# Substitutions in a nanobody designed against a DUF2249 domain-containing protein

The target is a DUF2249 domain-containing protein from Burkholderiales.

Target sequence: MNNDIQLDVRGLPPPEPMERVLELLPQINNGEKRLRMLIDREPLPLFRILESEQFEYSIRKQPDYSYEVIIWKKA

Starting nanobody, numbered sequentially along the chain: QVQLQESGGGSVQAGGSLKLSCAASGRTFSDLFMGWFRQAPGQDREFVATITTGGYTYYADSVKGRFTISRDNAKNTGYLQMNSLKPEDTAVYYCAAGLEKTVGSSEGLEYWGQGTQVTVSS

Predicted structure:
Amino acid sequence: MNNDIQLDVRGLPPPEPMERVLELLPQINNGEKRLRMLIDREPLPLFRILESEQFEYSIRKQPDYSYEVIIWKKA
Amino acid sequence: QVQLQESGGGSVQAGGSLKLSCAASGRTFSDLFMGWFRQAPGQDREFVATITTGGYTYYADSVKGRFTISRDNAKNTGYLQMNSLKPEDTAVYYCAAGLEKTVGSSEGLEYWGQGTQVTVSS
């Protein structure tokens, strides 16, 4: 069953997209849910944080040239 | 449609260096995530390194500090600089690219090259 938390930060100016994703990371830390985020730009600073905090992620370039990032806790 | 061609493979003694190139033909290389994977005889293909469209890099632990992935989008070319080579690095190395990247995985990498042999003798 898909327990994704949805976060759409397209159209928001920096630093708001990063602040919102970081605020939600604690909710997926127990491994029960994933975070699905839509964002206008590749969030390069986020990847370092995710790796250091033992999260895994995928990123897909969307047809509208935004990005879908799915984040989950490493098993 | 993107076509990938690796070059730069060969034989080298342990401790040596090689630089692999991955030339892409097609108009959208700059939109693609890319990575390097390798496969030794009798083993599953394993992840080596990936680089995002924005230049963020991620490495397998076995190569971190020795290998460097890079890209030159203006030349539609990716690179893998391999230093301090060990016999266990012997494998066929594959370049891959796609619109999706999962950390440490080949998922979403739709286009693959033919592979180039790297042999490290001791």

All structures and effects described here come from computation, not experiment.

## T52M/G54S/L99K

In the T52M/G54S/L99K variant, predicted recognition of the target is poorer. In the starting binder, T52 and the G54 backbone in CDR2 hydrogen-bond to target E42, while L99 in CDR3 pairs backbone to backbone with target K61. The candidate has no reliably placed complex, so the loss cannot be traced to one substitution. The starting design remains the incumbent.

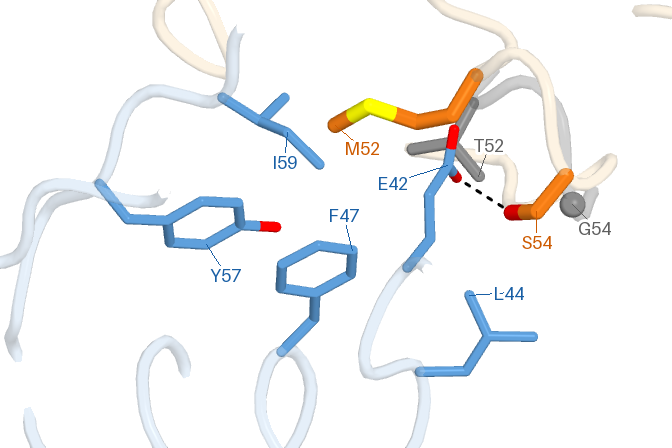
T52M and G54S near target E42, L44, F47, Y57 and I59, with old side chains in gray, new ones in orange and target residues in blue. Only one of the repeated predictions is pictured each time, with dashes for its possible hydrogen bonds; the text goes by what most predictions agree on, which may be fewer bonds.

## Y58N/E107A

Variant Y58N/E107A behaves as an improved binder in the model. In CDR2, Y58 lies against target E51, whereas N58 hydrogen-bonds to it; a small amide may suit this carboxylate better than an aromatic ring does. CDR3 position 107 makes no persistent contact in either form, and binder V103 loses its packing with target E56. The two substitutions are not separated, and both are carried forward.

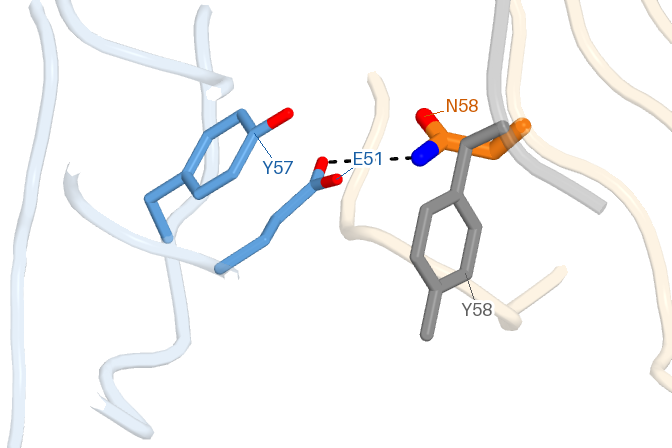
Y58N with target E51 and Y57.

## T52D/Y56E

T52D/Y56E in the binder is expected to lower affinity for the target sharply. The incumbent's T52 hydrogen-bonds to target E42, and its Y56, also in CDR2, rests on target L44, F47, R48 and E51 and hydrogen-bonds to E51. No dependable arrangement emerges for the candidate. Placing carboxylates beside two target glutamates while removing an aromatic ring plausibly explains the loss, and the pair is dropped.

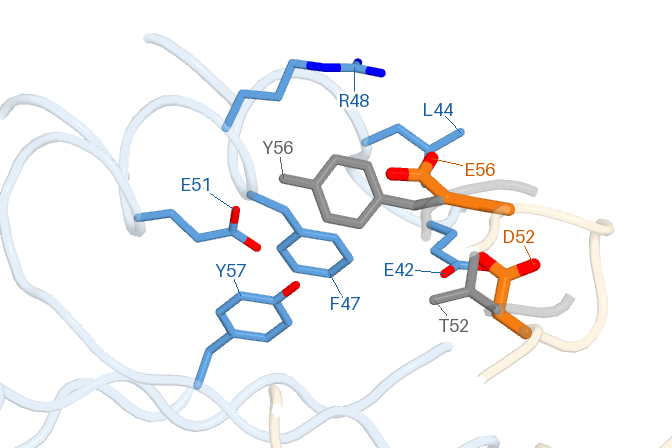
Y56E and T52D with target E42, L44, F47, R48, E51 and Y57.

## T52A/L99G

Assessed in the model, T52A/L99G underperforms the incumbent by a wide margin. Alanine lacks the hydroxyl that T52 offers target E42. Glycine could keep the backbone bond between binder position 99 and target K61, but may leave CDR3 too flexible. These explanations are tentative because the binder's placement is uncertain. Neither substitution is kept.

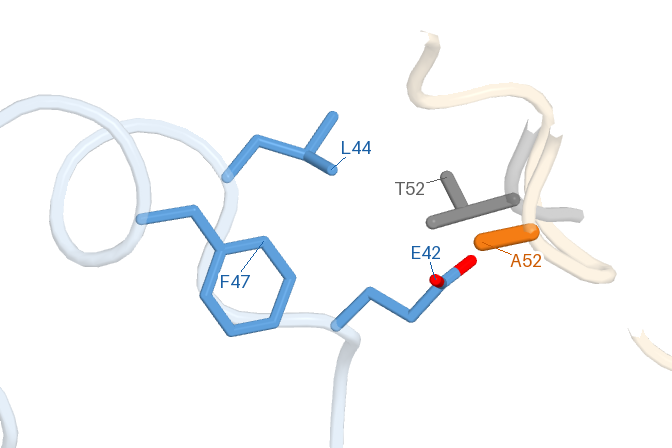
T52A with target E42, L44 and F47.

## G54S/K101M

With G54S/K101M, predicted affinity is greatly improved over the incumbent. Binder S54 keeps glycine's backbone hydrogen bond to target E42, and adds a further hydrogen bond and packing with that residue. In CDR3, M101 preserves lysine's backbone pairing with target I59, while binder T102 loses contact with target S58.

Fuller engagement of E42 is the visible gain, although removing a positive charge near target R60 could also help. This candidate becomes the incumbent.

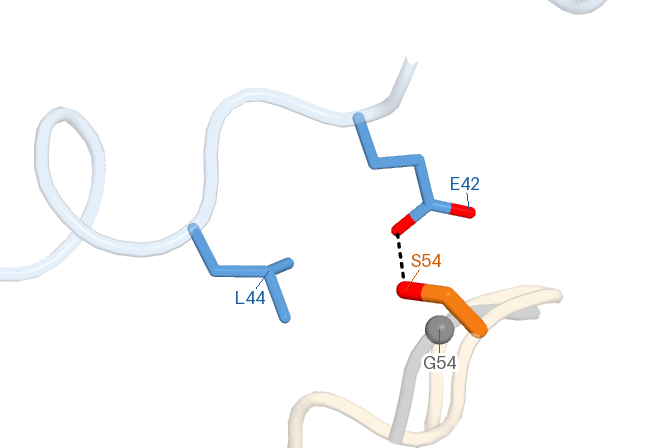
G54S with target E42 and L44.

## T52M/L99K

T52M/L99K is predicted to be affinity-neutral. Binder M52 gives up threonine's hydrogen bond to target E42 and instead packs against target E42, F47 and Y57. K99 retains the backbone bond to target K61.

Elsewhere, binder S54 gains contact with target L44, but F33 leaves target R60, and T53 loses a backbone hydrogen bond to target E42 and a hydrogen bond to target Y67. New packing appears to balance the lost polar contacts, and the incumbent stands.

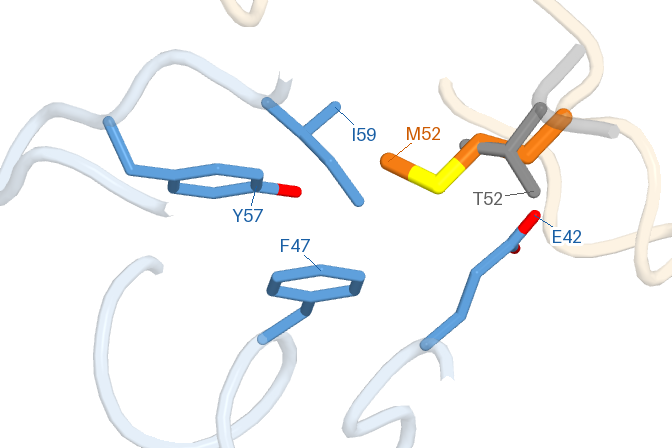
T52M with target E42, F47, Y57 and I59.

## F33M/T52S

In the F33M/T52S variant, modelled recognition of the target is poorer. F33 in CDR1 lies against target I59, R60 and Y67, whereas M33 reaches only I59 and Y67. Binder S52 preserves the hydrogen bond to target E42, and M101 gains packing on target I59. A flexible methionine may fill the site less well than a flat ring, though the missing threonine methyl could also matter. The candidate is set aside.

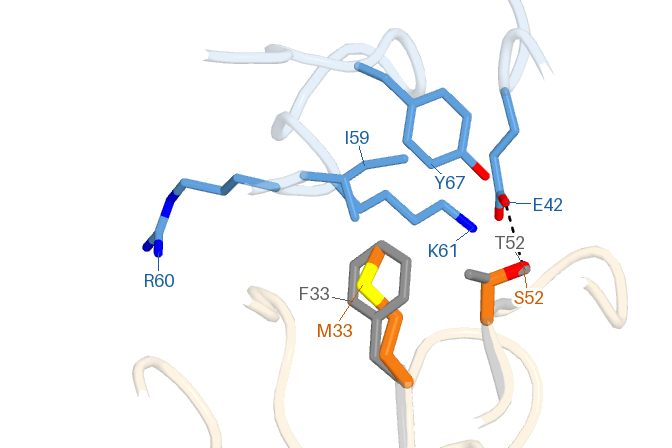
F33M and T52S with target E42, I59, R60, K61 and Y67.

## T52M/L99K/L109F

Variant T52M/L99K/L109F is modelled as an improved binder. M52 again trades the hydrogen bond for packing, here on target E42, F47 and I59, and K99 keeps the backbone pairing with target K61. Binder S54 gains target L44, while F33 loses target R60, T53 loses its bond to target Y67, and Y56 no longer packs on target E51.

Since T52M/L99K alone is neutral on the same background, L109F makes the difference. Neither leucine nor phenylalanine at this CDR3 position steadily touches the target, so the effect may be indirect, perhaps through support of the loop. All three substitutions are carried forward. The incumbent now contains T52M/G54S/L99K, which is unfavorable in the starting design, so the effect of that set evidently depends on its background.

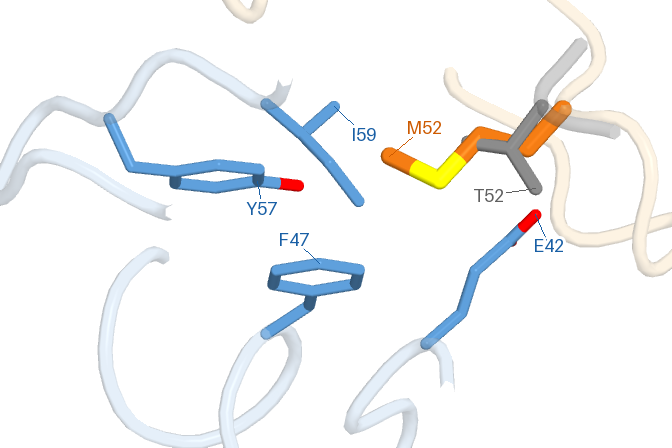
T52M with target E42, F47, Y57 and I59.

## S54W/Y56F/M101L

S54W/Y56F/M101L is expected to lower affinity for the target substantially. Binder W54 spreads over target E42, P43, L44, F47, I59 and Y67 but forfeits serine's hydrogen bonds to E42. F56 keeps target F47 and R48, yet loses L44 and the hydrogen bond to E51. L101 retains the backbone pairing with target I59.

Binder M52 and T53 also lose their contacts with target E42, while T102 regains target S58. Added nonpolar surface apparently does not compensate for the hydrogen bonds lost at both glutamates. The incumbent is retained.

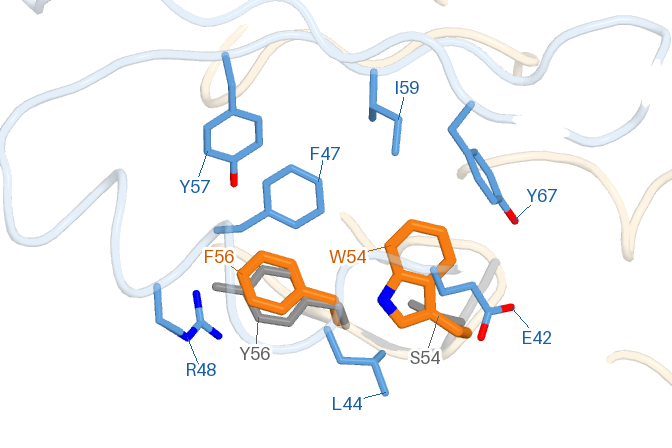
S54W and Y56F with target E42, L44, F47, R48, Y57, I59 and Y67.

## D31S/T53L

In the prediction, D31S/T53L performs like the incumbent. D31 in CDR1 forms a salt bridge with target K61, which S31 only grazes. In CDR2, L53 lacks threonine's hydroxyl but hydrogen-bonds to target E42 through its backbone and packs against target K61 and Y67. That packing may offset the lost charge pair, or the salt bridge may contribute little. Neither substitution is adopted.

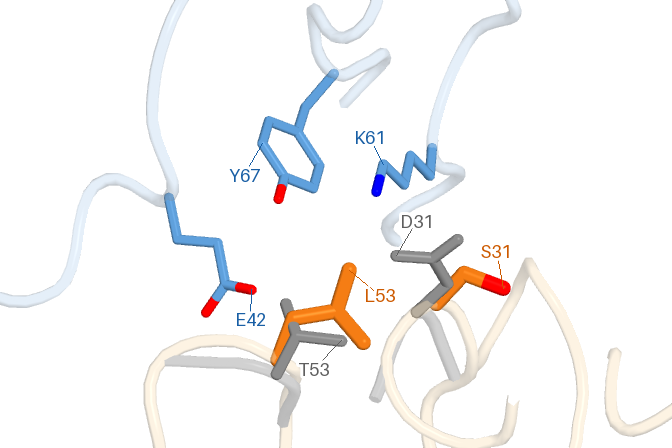
T53L and D31S with target E42, K61 and Y67.

## M52T/E100T

With M52T/E100T, predicted affinity is diminished versus the incumbent. Restoring binder T52 exchanges packing on target E42, F47 and I59 for a hydrogen bond to E42. The neighbors revert too: binder F33, T53 and Y56 recover their contacts with target R60, Y67 and E51, respectively, and S54 loses target L44.

In CDR3, T100 still packs on target R60 but offers a neutral hydrogen bond in place of glutamate's salt bridge. The lost charge pair is a plausible cause, although it is not isolated from the reversion. The incumbent is unchanged.

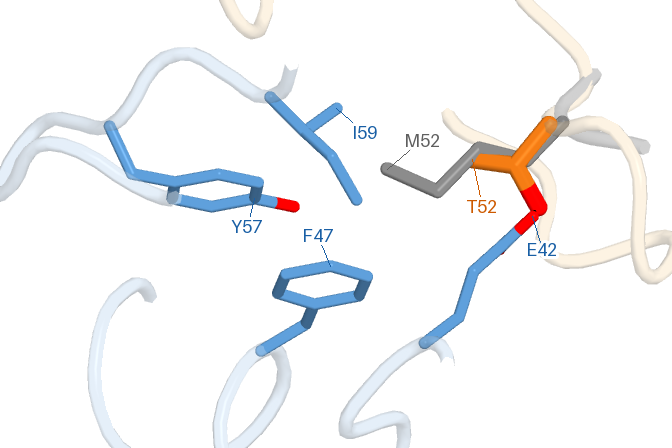
M52T with target E42, F47, Y57 and I59.

## F33S/M101I

F33S/M101I is predicted to be strongly affinity-reducing. Both binder positions address target I59 in the incumbent, F33 by packing and M101 through its backbone. The candidate yields no trustworthy complex. Serine probably leaves a gap where the ring sits, and β-branched isoleucine may fit poorly beside the target strand. The pair is discarded.

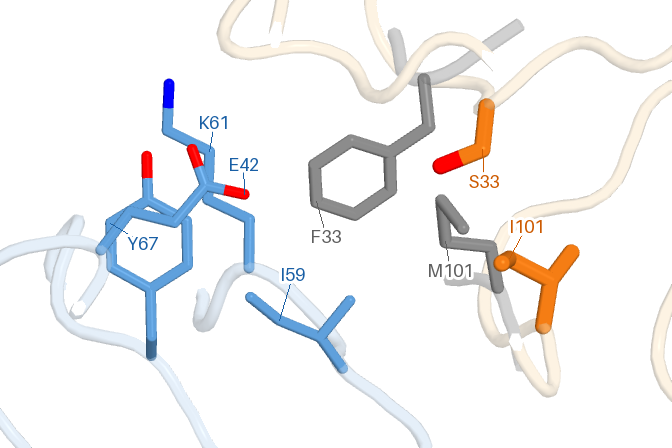
M101I and F33S with target E42, I59, K61 and Y67.

## D31T/T53S/E100I

In the D31T/T53S/E100I variant, computed recognition of the target is poorer. Binder S53 preserves the hydrogen bond to target E42, but T31 makes only marginal contact with target K61, and I100 packs on target R60 without pairing with its charge. Both salt bridges are therefore lost. Because the D31 bridge can be given up in D31S/T53L, whereas both candidates lacking E100 fall behind, position 100 is the likelier cause. The incumbent stays.

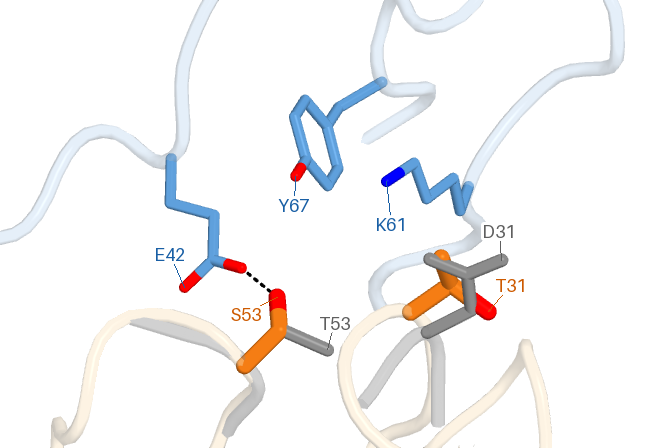
T53S and D31T with target E42, K61 and Y67.

## F33H/M52T/V103L

Variant F33H/M52T/V103L behaves as a severely compromised binder in the model. Binder H33 still contacts target I59, but with a smaller, more polar ring. T52 regains its hydrogen bond to target E42 and gives up target F47 and I59, while T53 and Y56 recover contacts with target Y67 and E51. In CDR3, L103 keeps valine's packing and backbone pairing with target Y57 but shifts from target E56 to E51.

These contacts do not readily explain so large a loss; weaker nonpolar cover of target I59 is one possibility. None of the substitutions is kept.

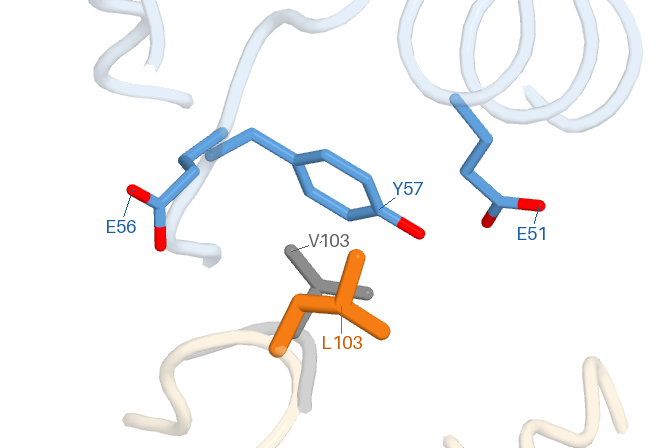
V103L with target E51, E56 and Y57.

## S54K/Y56S/N58D

S54K/Y56S/N58D is expected to lower affinity for the target greatly. Binder K54 keeps the backbone bond and packing with target E42, but loses serine's additional hydrogen bond and the contact with target L44, and forms no salt bridge. S56 touches only L44, abandoning target F47, R48 and E51. D58 replaces a hydrogen bond to target E51 with a nearby like charge. Lost packing and repulsion probably act together, and the incumbent is retained.

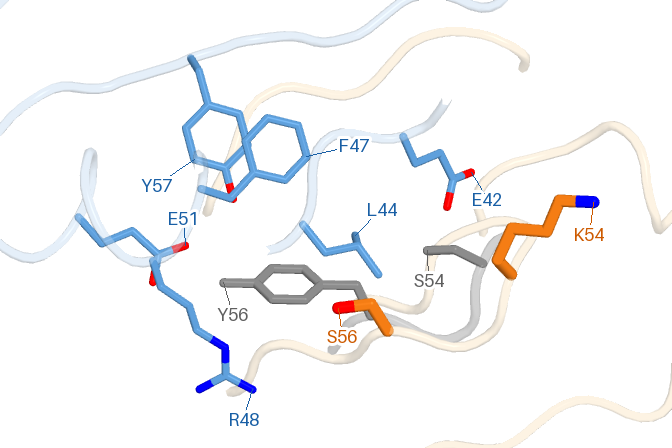
Y56S and S54K with target E42, L44, F47, R48, E51 and Y57.

## F33V/N58Y

Assessed in the model, F33V/N58Y falls far below the incumbent. Valine shortens the binder side chain that meets target I59, and tyrosine removes the amide that hydrogen-bonds to target E51. The complex cannot be placed with confidence. Since the starting design accommodates Y58, F33V is the stronger suspect, though it is not tested alone. The candidate is not adopted.

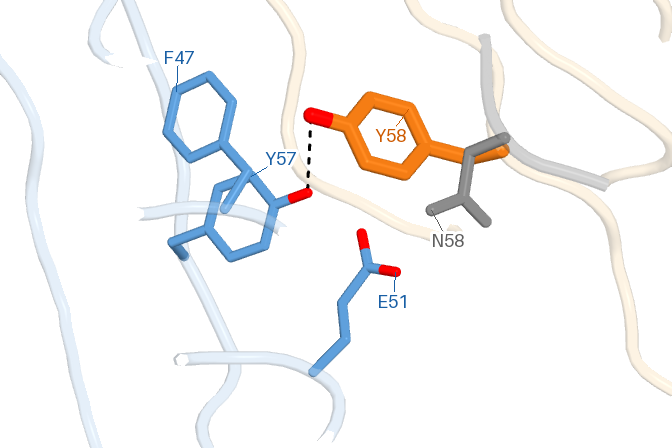
N58Y with target F47, E51 and Y57.

## Final design

The best design overall carries T52M/G54S/Y58N/L99K/K101M/E107A/L109F. It is predicted to bind far better than the starting nanobody, and its interface is modelled with confidence.

Final sequence: QVQLQESGGGSVQAGGSLKLSCAASGRTFSDLFMGWFRQAPGQDREFVATIMTSGYTNYADSVKGRFTISRDNAKNTGYLQMNSLKPEDTAVYYCAAGKEMTVGSSAGFEYWGQGTQVTVSS

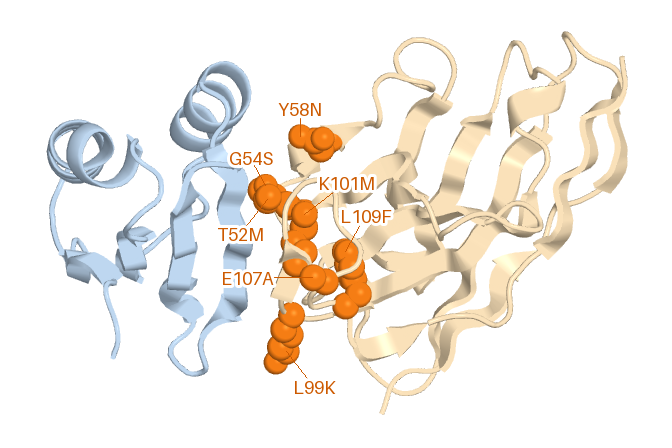
The whole final complex, with the target in pale blue, the binder in pale orange and side chains that differ from the start as orange spheres.

## What the predictions favor

The predictions favor a CDR3 that pairs with the target's strand, through the backbones of binder positions 99, 101 and 103 and target K61, I59 and Y57. The preferred design has glutamate at 100 to meet target R60, T102 against target W72, and V103 against target E56 and Y57. Phenylalanine at 109 helps without a steady contact. In CDR1, phenylalanine is favored at 33, over target I59: every candidate replacing it fares worse, though always alongside other substitutions. The salt bridge from binder D31 to target K61 appears more negotiable.

In CDR2, the predictions favor neutral hydrogen-bond donors facing the target's glutamates: T53 and S54 for E42, and Y56 and N58 for E51. Tyrosine at 56 also supplies a ring for target L44, F47 and R48. Position 52 accommodates either threonine, which hydrogen-bonds to target E42, or methionine, which reaches target F47 and I59. The changes to avoid, as inferred from combined substitutions, are acidic side chains beside target E42 or E51, bulk at binder position 54 that costs hydrogen bonds, replacement of binder F33 or Y56, and removal of the negative charge opposite target R60.